# Side-chain choices in a minibinder for a CarD-like domain

A phenylalanine sat on one of the target's helices, among methionines and lysines that made its surroundings partly oily and partly positive. The site continued from there across loops and several strands. The target was a bacterial CarD-like/TRCF RNAP-interacting domain-containing protein, and the binder was a 68-residue miniprotein.

Target sequence: MHSLKIGDKVIYPAQGLGIIEDIQEESYNGQSIRTFHIRLKCNNTLVVIPSNSAAEIGLRRPVSQKDVNKFFQFLRKCAVDISTDWKDRYKENFDLMKSGQLEDIAVVFKTLFLLSQTKPLSFREKKMLEKSRELIISELAASSCLSPDKISTRLDQCLSSCLKDLKMGPAF

Starting binder sequence: GSKKDAIIVLPPINEKYRDLTIFYLRKYLKKSTIEQIERILELAEDDPFLLSEEQVEIVKKELNRKKQ

Predicted starting complex, target first:
Amino acid sequence: MHSLKIGDKVIYPAQGLGIIEDIQEESYNGQSIRTFHIRLKCNNTLVVIPSNSAAEIGLRRPVSQKDVNKFFQFLRKCAVDISTDWKDRYKENFDLMKSGQLEDIAVVFKTLFLLSQTKPLSFREKKMLEKSRELIISELAASSCLSPDKISTRLDQCLSSCLKDLKMGPAF
Amino acid sequence: GSKKDAIIVLPPINEKYRDLTIFYLRKYLKKSTIEQIERILELAEDDPFLLSEEQVEIVKKELNRKKQ
């Protein structure tokens, strides 16, 4: 983990973009523990985590600007499986979301989007699709000069191409 | 809106850090208003990644205590 400072943008697993608001020394069982205080943008809540375990918990920096194009290449090409049972799919997607890794979130996003084009999603699946989309947009906007609207448009274009490939297959 | 949504939220339960996480949960709940705690519970209802079931129960107990 690179040294993090007050004002740094970070990604908190499954909650997305946050800002380090404060760094504190706090006492716990006679030990002095350094903590990051992270303001989450999605819900304006404060998360407090130990600095020495932040990486293990899954805290990371947003991807770099150069990685934005690599993300869209990955999203376009990544393989997803929409043929499996919904129960196993939800658990697998939940675990991917919990990892906090951008590519894992992309797999969940693409899977649920393509599935939604073949049948209605459950309430939980709809919420997860919405969450994965918001996590992607917020991180890429933080990583680049592009507005959330421009990133949203790019996502729609990418998914339209993925959907076209699915419909051009041997089975419609 | 968003100013009323500025509430103190505890780190999610990581089993390795469970005791430390619960310590911070209780510490910040003591500082929180009833309205802030109610907001935390609303957010957790819609987001299973925000709080564990154990954390939700601790938050509910503190809310009840403050309302008495």
């Amino acid at each position: 983990m690179h040294s993090l400072k007050i004002g740094d943008k970070v990604i908190y697993p499954a909650q997305g973009l946050g800002i380090i608001e404060d760094i504190q020394e706090e006492s716990y069982n006679g030990q002095s523990i350094r903590t990051f205080h992270i303001r989450l943008k999605c819900n304006n809540t404060l998360v407090v985590i130990p600095s020495n375990s932040a990486a293990e918990i899954g805290l990371r920096r947003p991807v770099s600007q150069k990685d934005v194009n690599k993300f869209f290449q990955f999203l376009r090409k990544c393989a997803v499986d929409i043929s499996t049972d919904w129960k196993d799919r939800y658990k697998e997607n939940f675990d991917l979301m919990k990892s906090g890794q951008l590519e894992d979130i992309a797999v969940v996003f693409k899977t649920l989007f393509l599935l939604s084009q073949t049948k209605p999603l459950s309430f939980r699946e709809k919420k997860m699709l919405e969450k994965s989309r918001e996590l992607i947009i917020s991180e890429l906007a933080a990583s680049s000069c592009l507005s959330p609207d421009k990133i949203s448009t790019r996502l729609d274009q990418c998914l339209s191409s993925c959907l076209k490939d699915l419909k051009m297959g041997p089975a419609f | 809106g968003s100013k009323k949504d500025a509430i103190i939220v505890l780190p999610p339960i990581n089993e390795k850090y469970r005791d430390l996480t619960i310590f911070y949960l209780r510490k910040y709940l003591k500082k929180s208003t009833i309205e802030q705690i109610e907001r935390i519970l609303e957010l957790a209802e819609d987001d299973p990644f925000l709080l564990s079931e154990e954390q939700v129960e601790i938050v509910k107990k503190e809310l009840n205590r403050k309302k008495q």

All structures and outcomes were computed, so each verdict describes a predicted interface and rests on no experiment. Each design was compared with the parent sequence, the best one up to that point. Mutated residues always belong to the binder, and the partners they contact belong to the target.

## 1. Positions 8 and 13

Ile8 to Val and Ile13 to Asn, both in a loop, were together predicted to be helpful. Ile8 had rested on target Leu46, whereas the smaller Val only grazed Val48. Position 13, previously without a steady partner, now brushed target Lys98. These faint contacts did not explain the gain. Both mutations were carried forward.

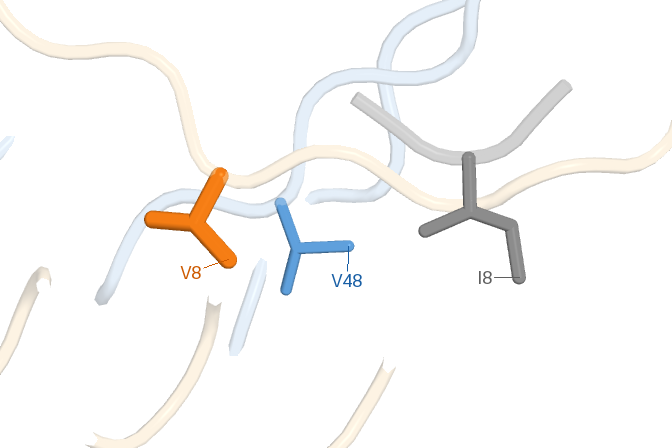
Ile8 to Val near target Val48, with the old side chain in gray, the new one in orange and the target in blue. Each close-up shows one of several predicted models, with close polar atoms joined by dashes; only those that persist from model to model count as bonds in the text.

## 2. Position 47

Asp47 to Arg was predicted to be very harmful. This loop aspartate had formed a hydrogen bond with target Gln15 and a salt bridge with Lys131. Arginine reached Cys42 and paired with Glu134, but brought a positive charge close to Lys131. Replacing attraction with repulsion probably outweighed the new salt bridge, and the parent sequence kept Asp.

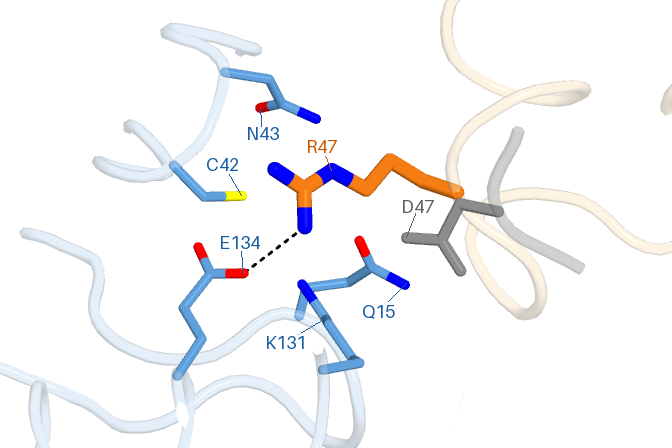
Asp47 to Arg among target Gln15, Cys42, Lys131 and Glu134.

## 3. Positions 23 and 49

The combination of Phe23 to Ile and Phe49 to Leu was predicted to be harmful and was dropped. Position 23, in the first helix, still lay against target Tyr28. At loop position 49, leucine kept the contacts with target Ala14, Phe94, Met97 and Lys98 but no longer reached Met128. It may have filled this patch less fully, although either mutation could have been responsible.

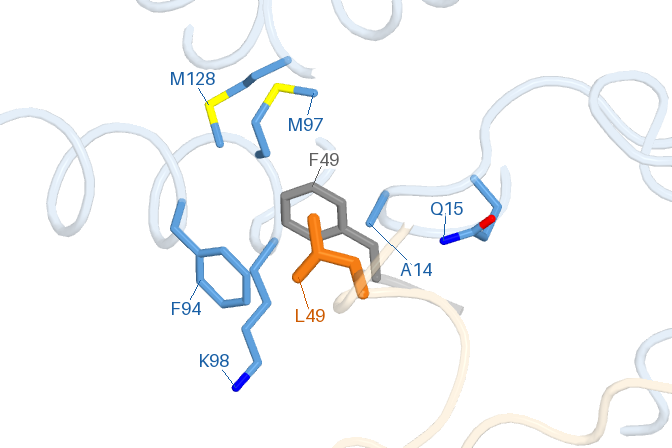
Phe49 to Leu beside target Ala14, Phe94, Met97, Lys98 and Met128.

## 4. Positions 5, 6 and 27

Asp5 to Leu, Ala6 to Leu and Lys27 to Arg had a harmful predicted effect and were not kept. The two loop leucines only skimmed the target, so their added hydrophobic surface apparently found little to cover. In the first helix, Arg27 preserved the salt bridge to target Glu26 and added a hydrogen bond to the Ser27 backbone. Elsewhere, binder Leu50 lost contact with target Gln15.

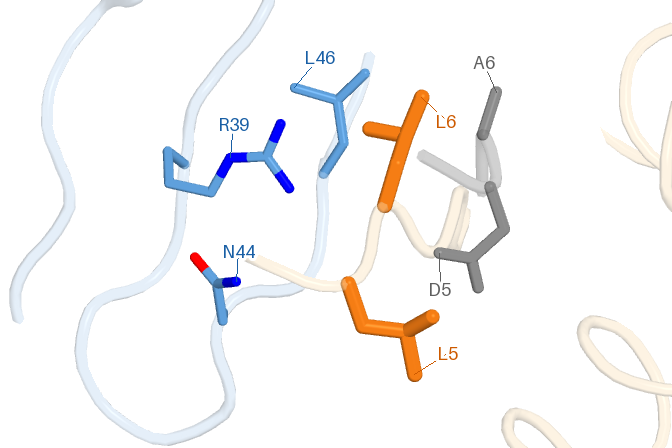
Asp5 to Leu and Ala6 to Leu near target Arg39, Asn44 and Leu46.

## 5. Position 4

Lys4 to Glu was predicted to be harmless, leaving the ranking about the same. Neither residue made steady contact with the target, which may explain why this loop position tolerated a charge reversal. The parent sequence retained Lys.

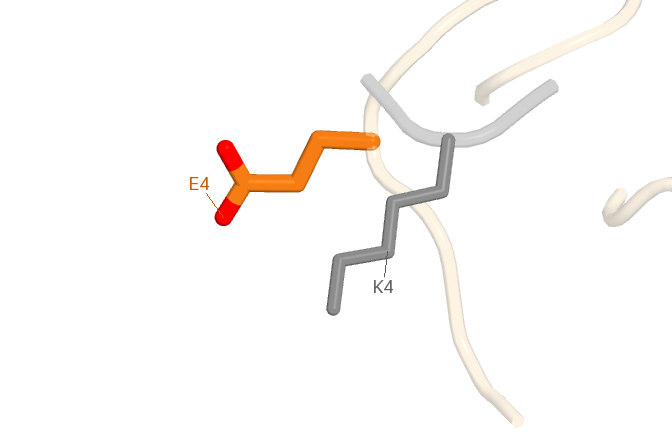
Lys4 to Glu, with no target residue near enough to be drawn.

## 6. Positions 23 and 47

Pairing Phe23 to Leu with Asp47 to His was predicted to be strongly harmful. Leu23 maintained the contact with target Tyr28. Histidine settled against target Asn43, giving up the aspartate's bonds to Gln15 and Lys131, and binder Lys16 lost its salt bridge to target Glu56. The missing negative charge was a plausible contributor. Neither mutation was kept.

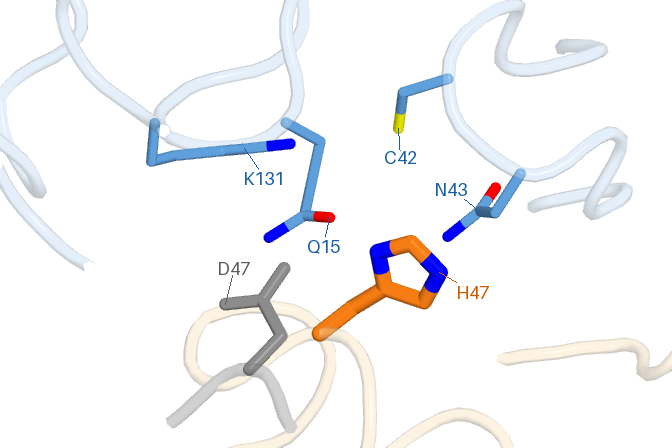
Asp47 to His near target Gln15, Asn43 and Lys131.

## 7. Positions 7, 17 and 49

Ile7 to Phe, Tyr17 to Gln and Phe49 to Ile, all in loops, were predicted to be very harmful as a group. Position 7 lost its packing against target Thr45 and its backbone hydrogen bond with Leu46. Gln17 still bonded to target Glu56 and added a bond to Ser53. Ile49 touched Ala14 and Phe94 but fell short of Met97, Lys98 and Met128. The losses were too scattered to blame on one mutation, and all three were discarded.

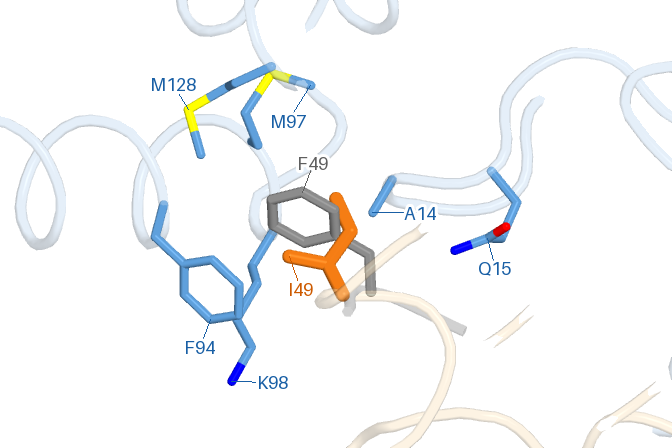
Phe49 to Ile with target Ala14, Phe94, Met97, Lys98 and Met128.

## 8. Position 20

Leu20 to Gln, in the first helix, was predicted to be helpful. Leucine had lain against target Tyr28, Ile33 and Pro50. Glutamine gave up Ile33, kept the other two and gained a backbone hydrogen bond to target Tyr28. Binder Tyr24 also came to rest on those same two residues, and binder Tyr17 bonded to the backbone of target Asn52, suggesting a better seating of this whole region. Gln20 entered the parent sequence.

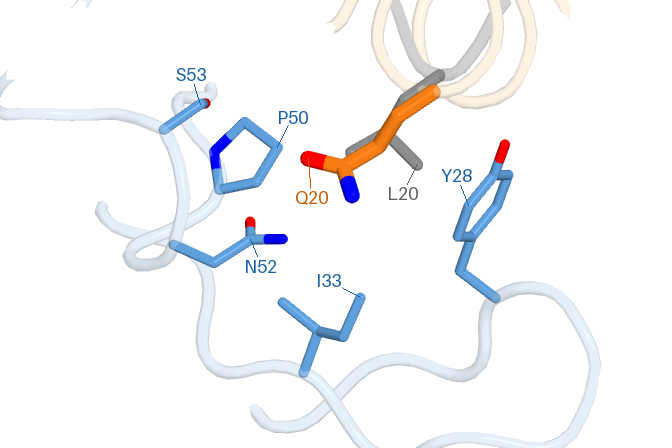
Leu20 to Gln beside target Tyr28, Ile33 and Pro50.

## 9. Position 7

On its own, Ile7 to Phe was predicted to be harmless but no improvement. In this parent sequence Ile7 only brushed target Leu46, while Phe7 leaned on Thr45 and made a backbone hydrogen bond with Leu46. The contacts did not reveal why these additions brought no benefit. Ile7 stayed.

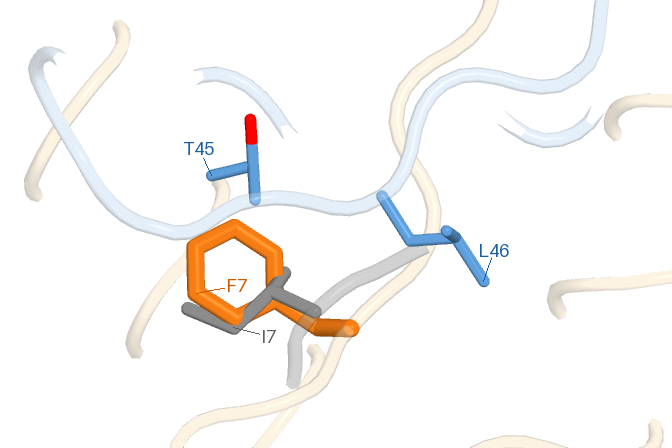
Ile7 to Phe next to target Thr45 and Leu46.

## 10. Position 47

The prediction for Asp47 to Asn was harmful, so Asp remained. Asparagine has nearly the shape of aspartate without its charge, and it kept the hydrogen bond to target Gln15 while losing the salt bridge to Lys131. Binder Leu43 and Phe49 also parted from target Asn43 and Met128, respectively. So close a comparison suggested that the charge itself mattered.

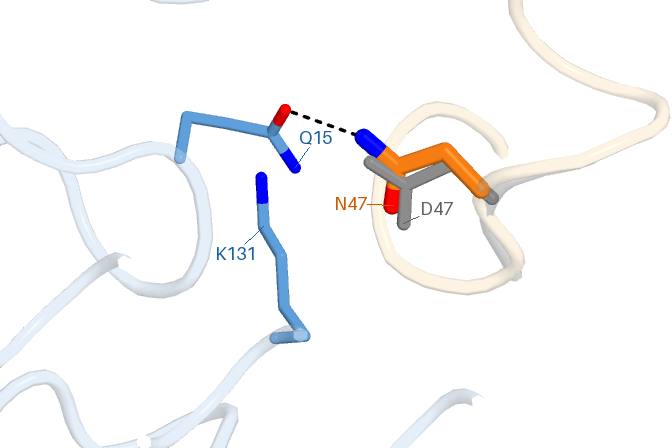
Asp47 to Asn with target Gln15 and Lys131.

## 11. Positions 10, 20 and 39

Leu10 to Pro, Gln20 to Leu and Arg39 to Tyr were jointly predicted to be very helpful. Leu10 had only grazed target Tyr12, whereas Pro10 nestled against Tyr12, Gln15 and Val47 and made a backbone hydrogen bond to Tyr12. Proline restricts the backbone and may have organized the loop, since binder Lys4 and Asn13 gained backbone bonds to target Arg39 and Ile57, respectively.

The restored Leu20 contacted only target Pro50. Tyr39, in the second helix, lightly touched target Asn43 and Thr45, where arginine had found no steady partner. No design isolated the source of the gain, and all three mutations were carried forward.

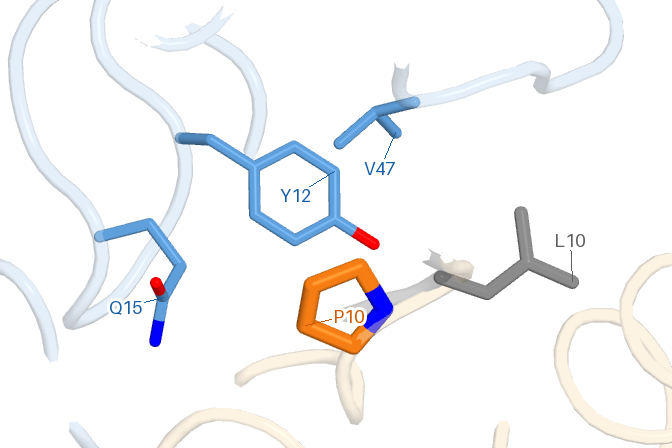
Leu10 to Pro beside target Tyr12, Gln15 and Val47.

## 12. Positions 6 and 21

Ala6 to Leu with Thr21 to Leu was predicted to be highly harmful. Position 6 kept its backbone bond with target Leu46, and position 21, in the first helix, added target Pro50 to its contact with Ile57. However, binder Pro10 lost its bond to target Tyr12 and exchanged Gln15 and Val47 for Ile49 and Ile57. The extra bulk may have displaced the loop, and the pair was rejected.

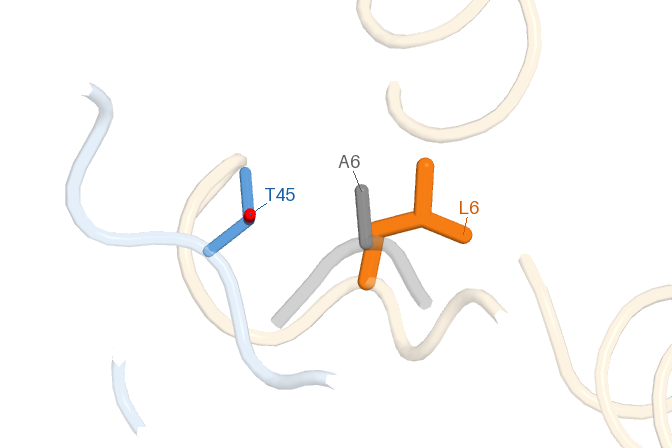
Ala6 to Leu near target Thr45.

## 13. Position 6

Ala6 to Ile alone was predicted to be very harmful. Isoleucine preserved the backbone bond with target Leu46 and added packing against Thr45. Yet binder Ile7 left target Val48, and Pro10 lost its bond to Tyr12 and its contact with Gln15. A local gain apparently came at the expense of the rest of the loop, so Ala6 stayed.

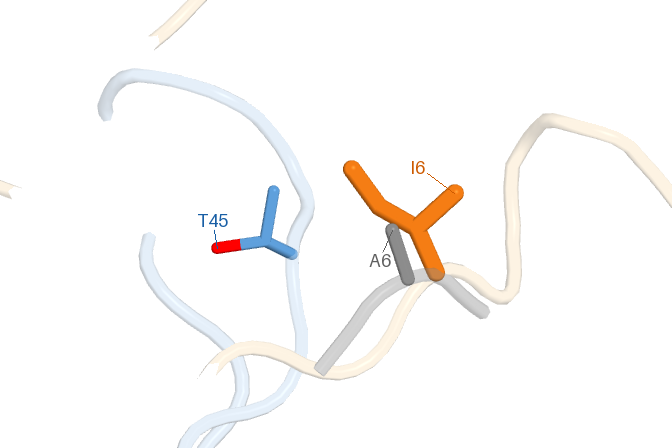
Ala6 to Ile near target Thr45.

## 14. Positions 7, 21 and 48

Ile7 to Trp, Thr21 to Phe and Pro48 to Trp were predicted to be harmful in combination. Trp7 kept target Leu46 but lost Val48, while Phe21 spread from Ile57 to Pro50 and Ser53. In the loop where Pro48 had touched only Phe94, tryptophan also reached Met97, Met128 and Lys131. The binder shifted on the target, however, and Pro10 again lost its bond to Tyr12. Accommodating the large rings may have cost more than it returned, and none was kept.

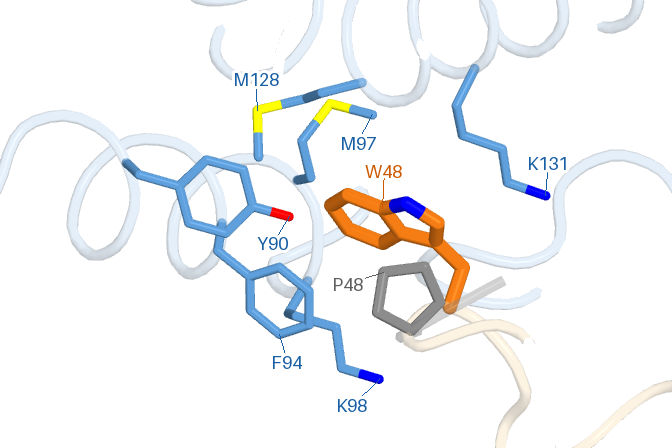
Pro48 to Trp among target Phe94, Met97, Met128 and Lys131.

## 15. Positions 10 and 47

For Pro10 to Gly with Asp47 to Glu, the predicted effect was severely harmful. Flexible glycine formed a backbone bond with target Val48 but gave up all of proline's packing. Glutamate kept the hydrogen bond to target Gln15 yet made no salt bridge with Lys131, perhaps because its extra methylene group misplaced the charge. The two effects could not be separated, and the parent sequence stood.

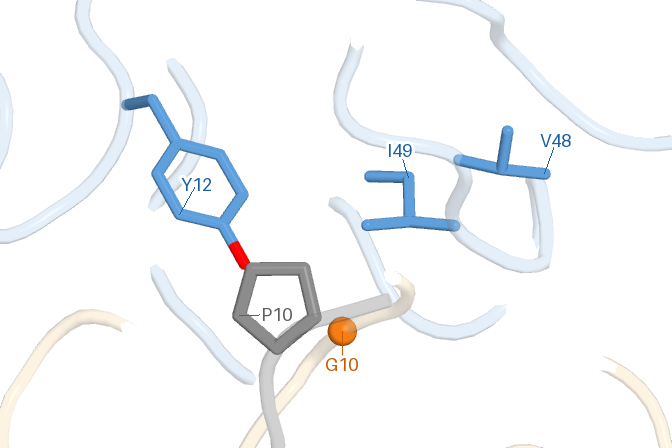
Pro10 to Gly near target Tyr12, Val48 and Ile49.

## 16. Positions 12, 47 and 49

Pro12 to Trp, Asp47 to His and Phe49 to Tyr were predicted to be very harmful together and were dropped. Loop residue 12 extended its contacts from target Ile57 to Ile49 and Pro50, but His47 merely brushed the aspartate's former partners. Tyr49 lost target Met97, Met128 and Lys131, possibly because a hydroxyl suited the methionine surface poorly.

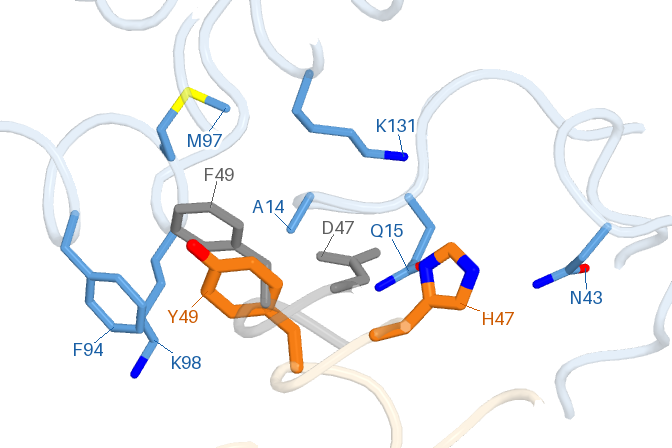
Phe49 to Tyr and Asp47 to His near target Ala14, Gln15, Phe94, Lys98 and Lys131.

## 17. Positions 11 and 49

Combining Pro11 to Ile with Phe49 to Thr was predicted to be strongly harmful. Loop position 11 traded a faint contact with target Tyr12 for packing against Lys98. The small, polar Thr49 hydrogen-bonded to target Gln15 and Lys131 but lay against Phe94 alone, and binder Asp47 lost its own bond to Gln15. The new polar bonds seemed a poor exchange for the ring's broad contact. Neither mutation was adopted.

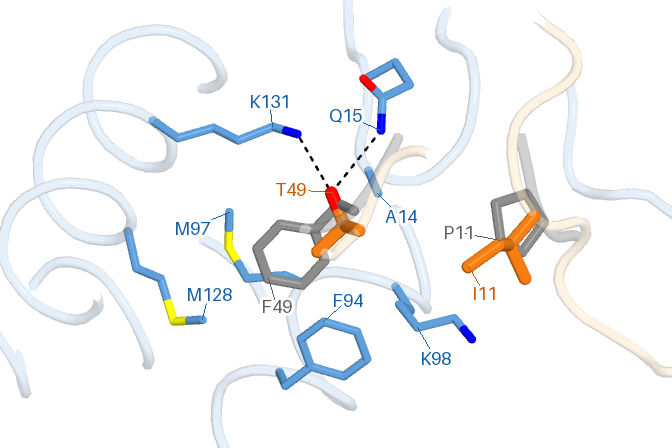
Phe49 to Thr and Pro11 to Ile with target Gln15, Phe94, Lys98 and Lys131.

## 18. Position 49

By itself, Phe49 to Ile was predicted to be very harmful. Isoleucine held on to target Ala14, Phe94 and Met97 but lost Lys98, Met128, Lys131 and the backbone bond to Gln15. Binder Pro48 also slipped off target Phe94. Because both side chains are hydrophobic, the ring's reach and flat shape probably made the difference, and Phe was retained.

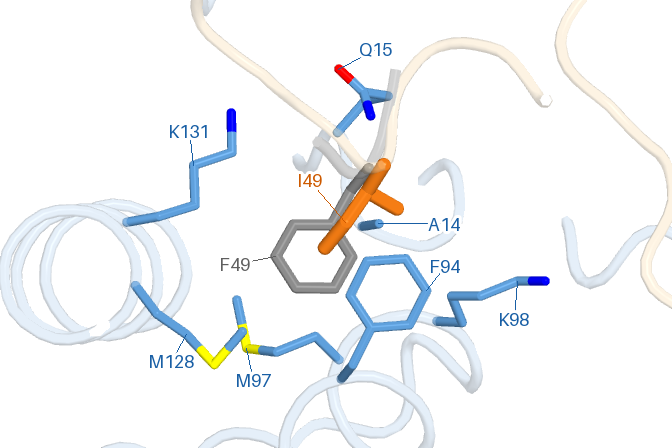
Phe49 to Ile among target Ala14, Phe94, Met97, Lys98, Met128 and Lys131.

## What the target wants from a binder

Design 11 ranked best overall, with a predicted interface that was confident and far better than that of the start. It differed from the starting sequence by Ile8 to Val, Leu10 to Pro, Ile13 to Asn and Arg39 to Tyr.

Final binder sequence: GSKKDAIVVPPPNNEKYRDLTIFYLRKYLKKSTIEQIEYILELAEDDPFLLSEEQVEIVKKELNRKKQ

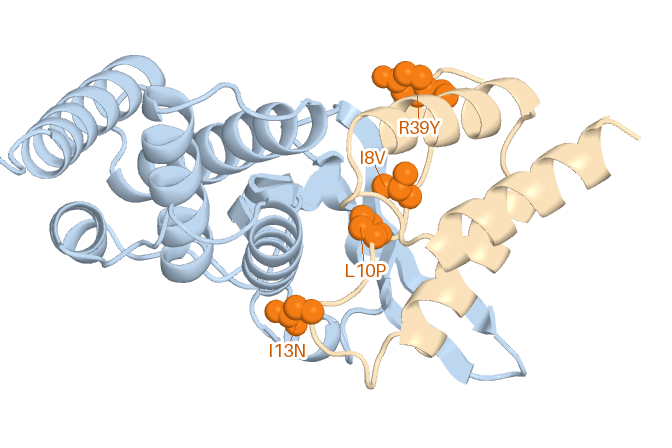
The final complex, with the target in pale blue, the binder in pale orange and side chains that differ from the start as orange spheres.

The predictions favored phenylalanine at binder position 49, spanning the patch around target Phe94, and a short acidic side chain at 47, joining target Gln15 and Lys131. Single mutations supported both preferences. Along the target's strands, they favored a binder loop with a small residue at 6, backbone hydrogen bonds to target Leu46, and proline at 10, although that proline was never tested alone. The first helix supplied packing against target Tyr28 and Pro50 and a salt bridge from binder Lys27 to target Glu26, with either Gln or Leu workable at 20.

The predictions argued against removing or reversing the charge at 47, shrinking the side chain at 49 or making it polar, and adding bulk at 6. Larger side chains often made new contacts, but those designs ranked lower when the loop around binder Pro10 lost its hold on target Tyr12 and Gln15.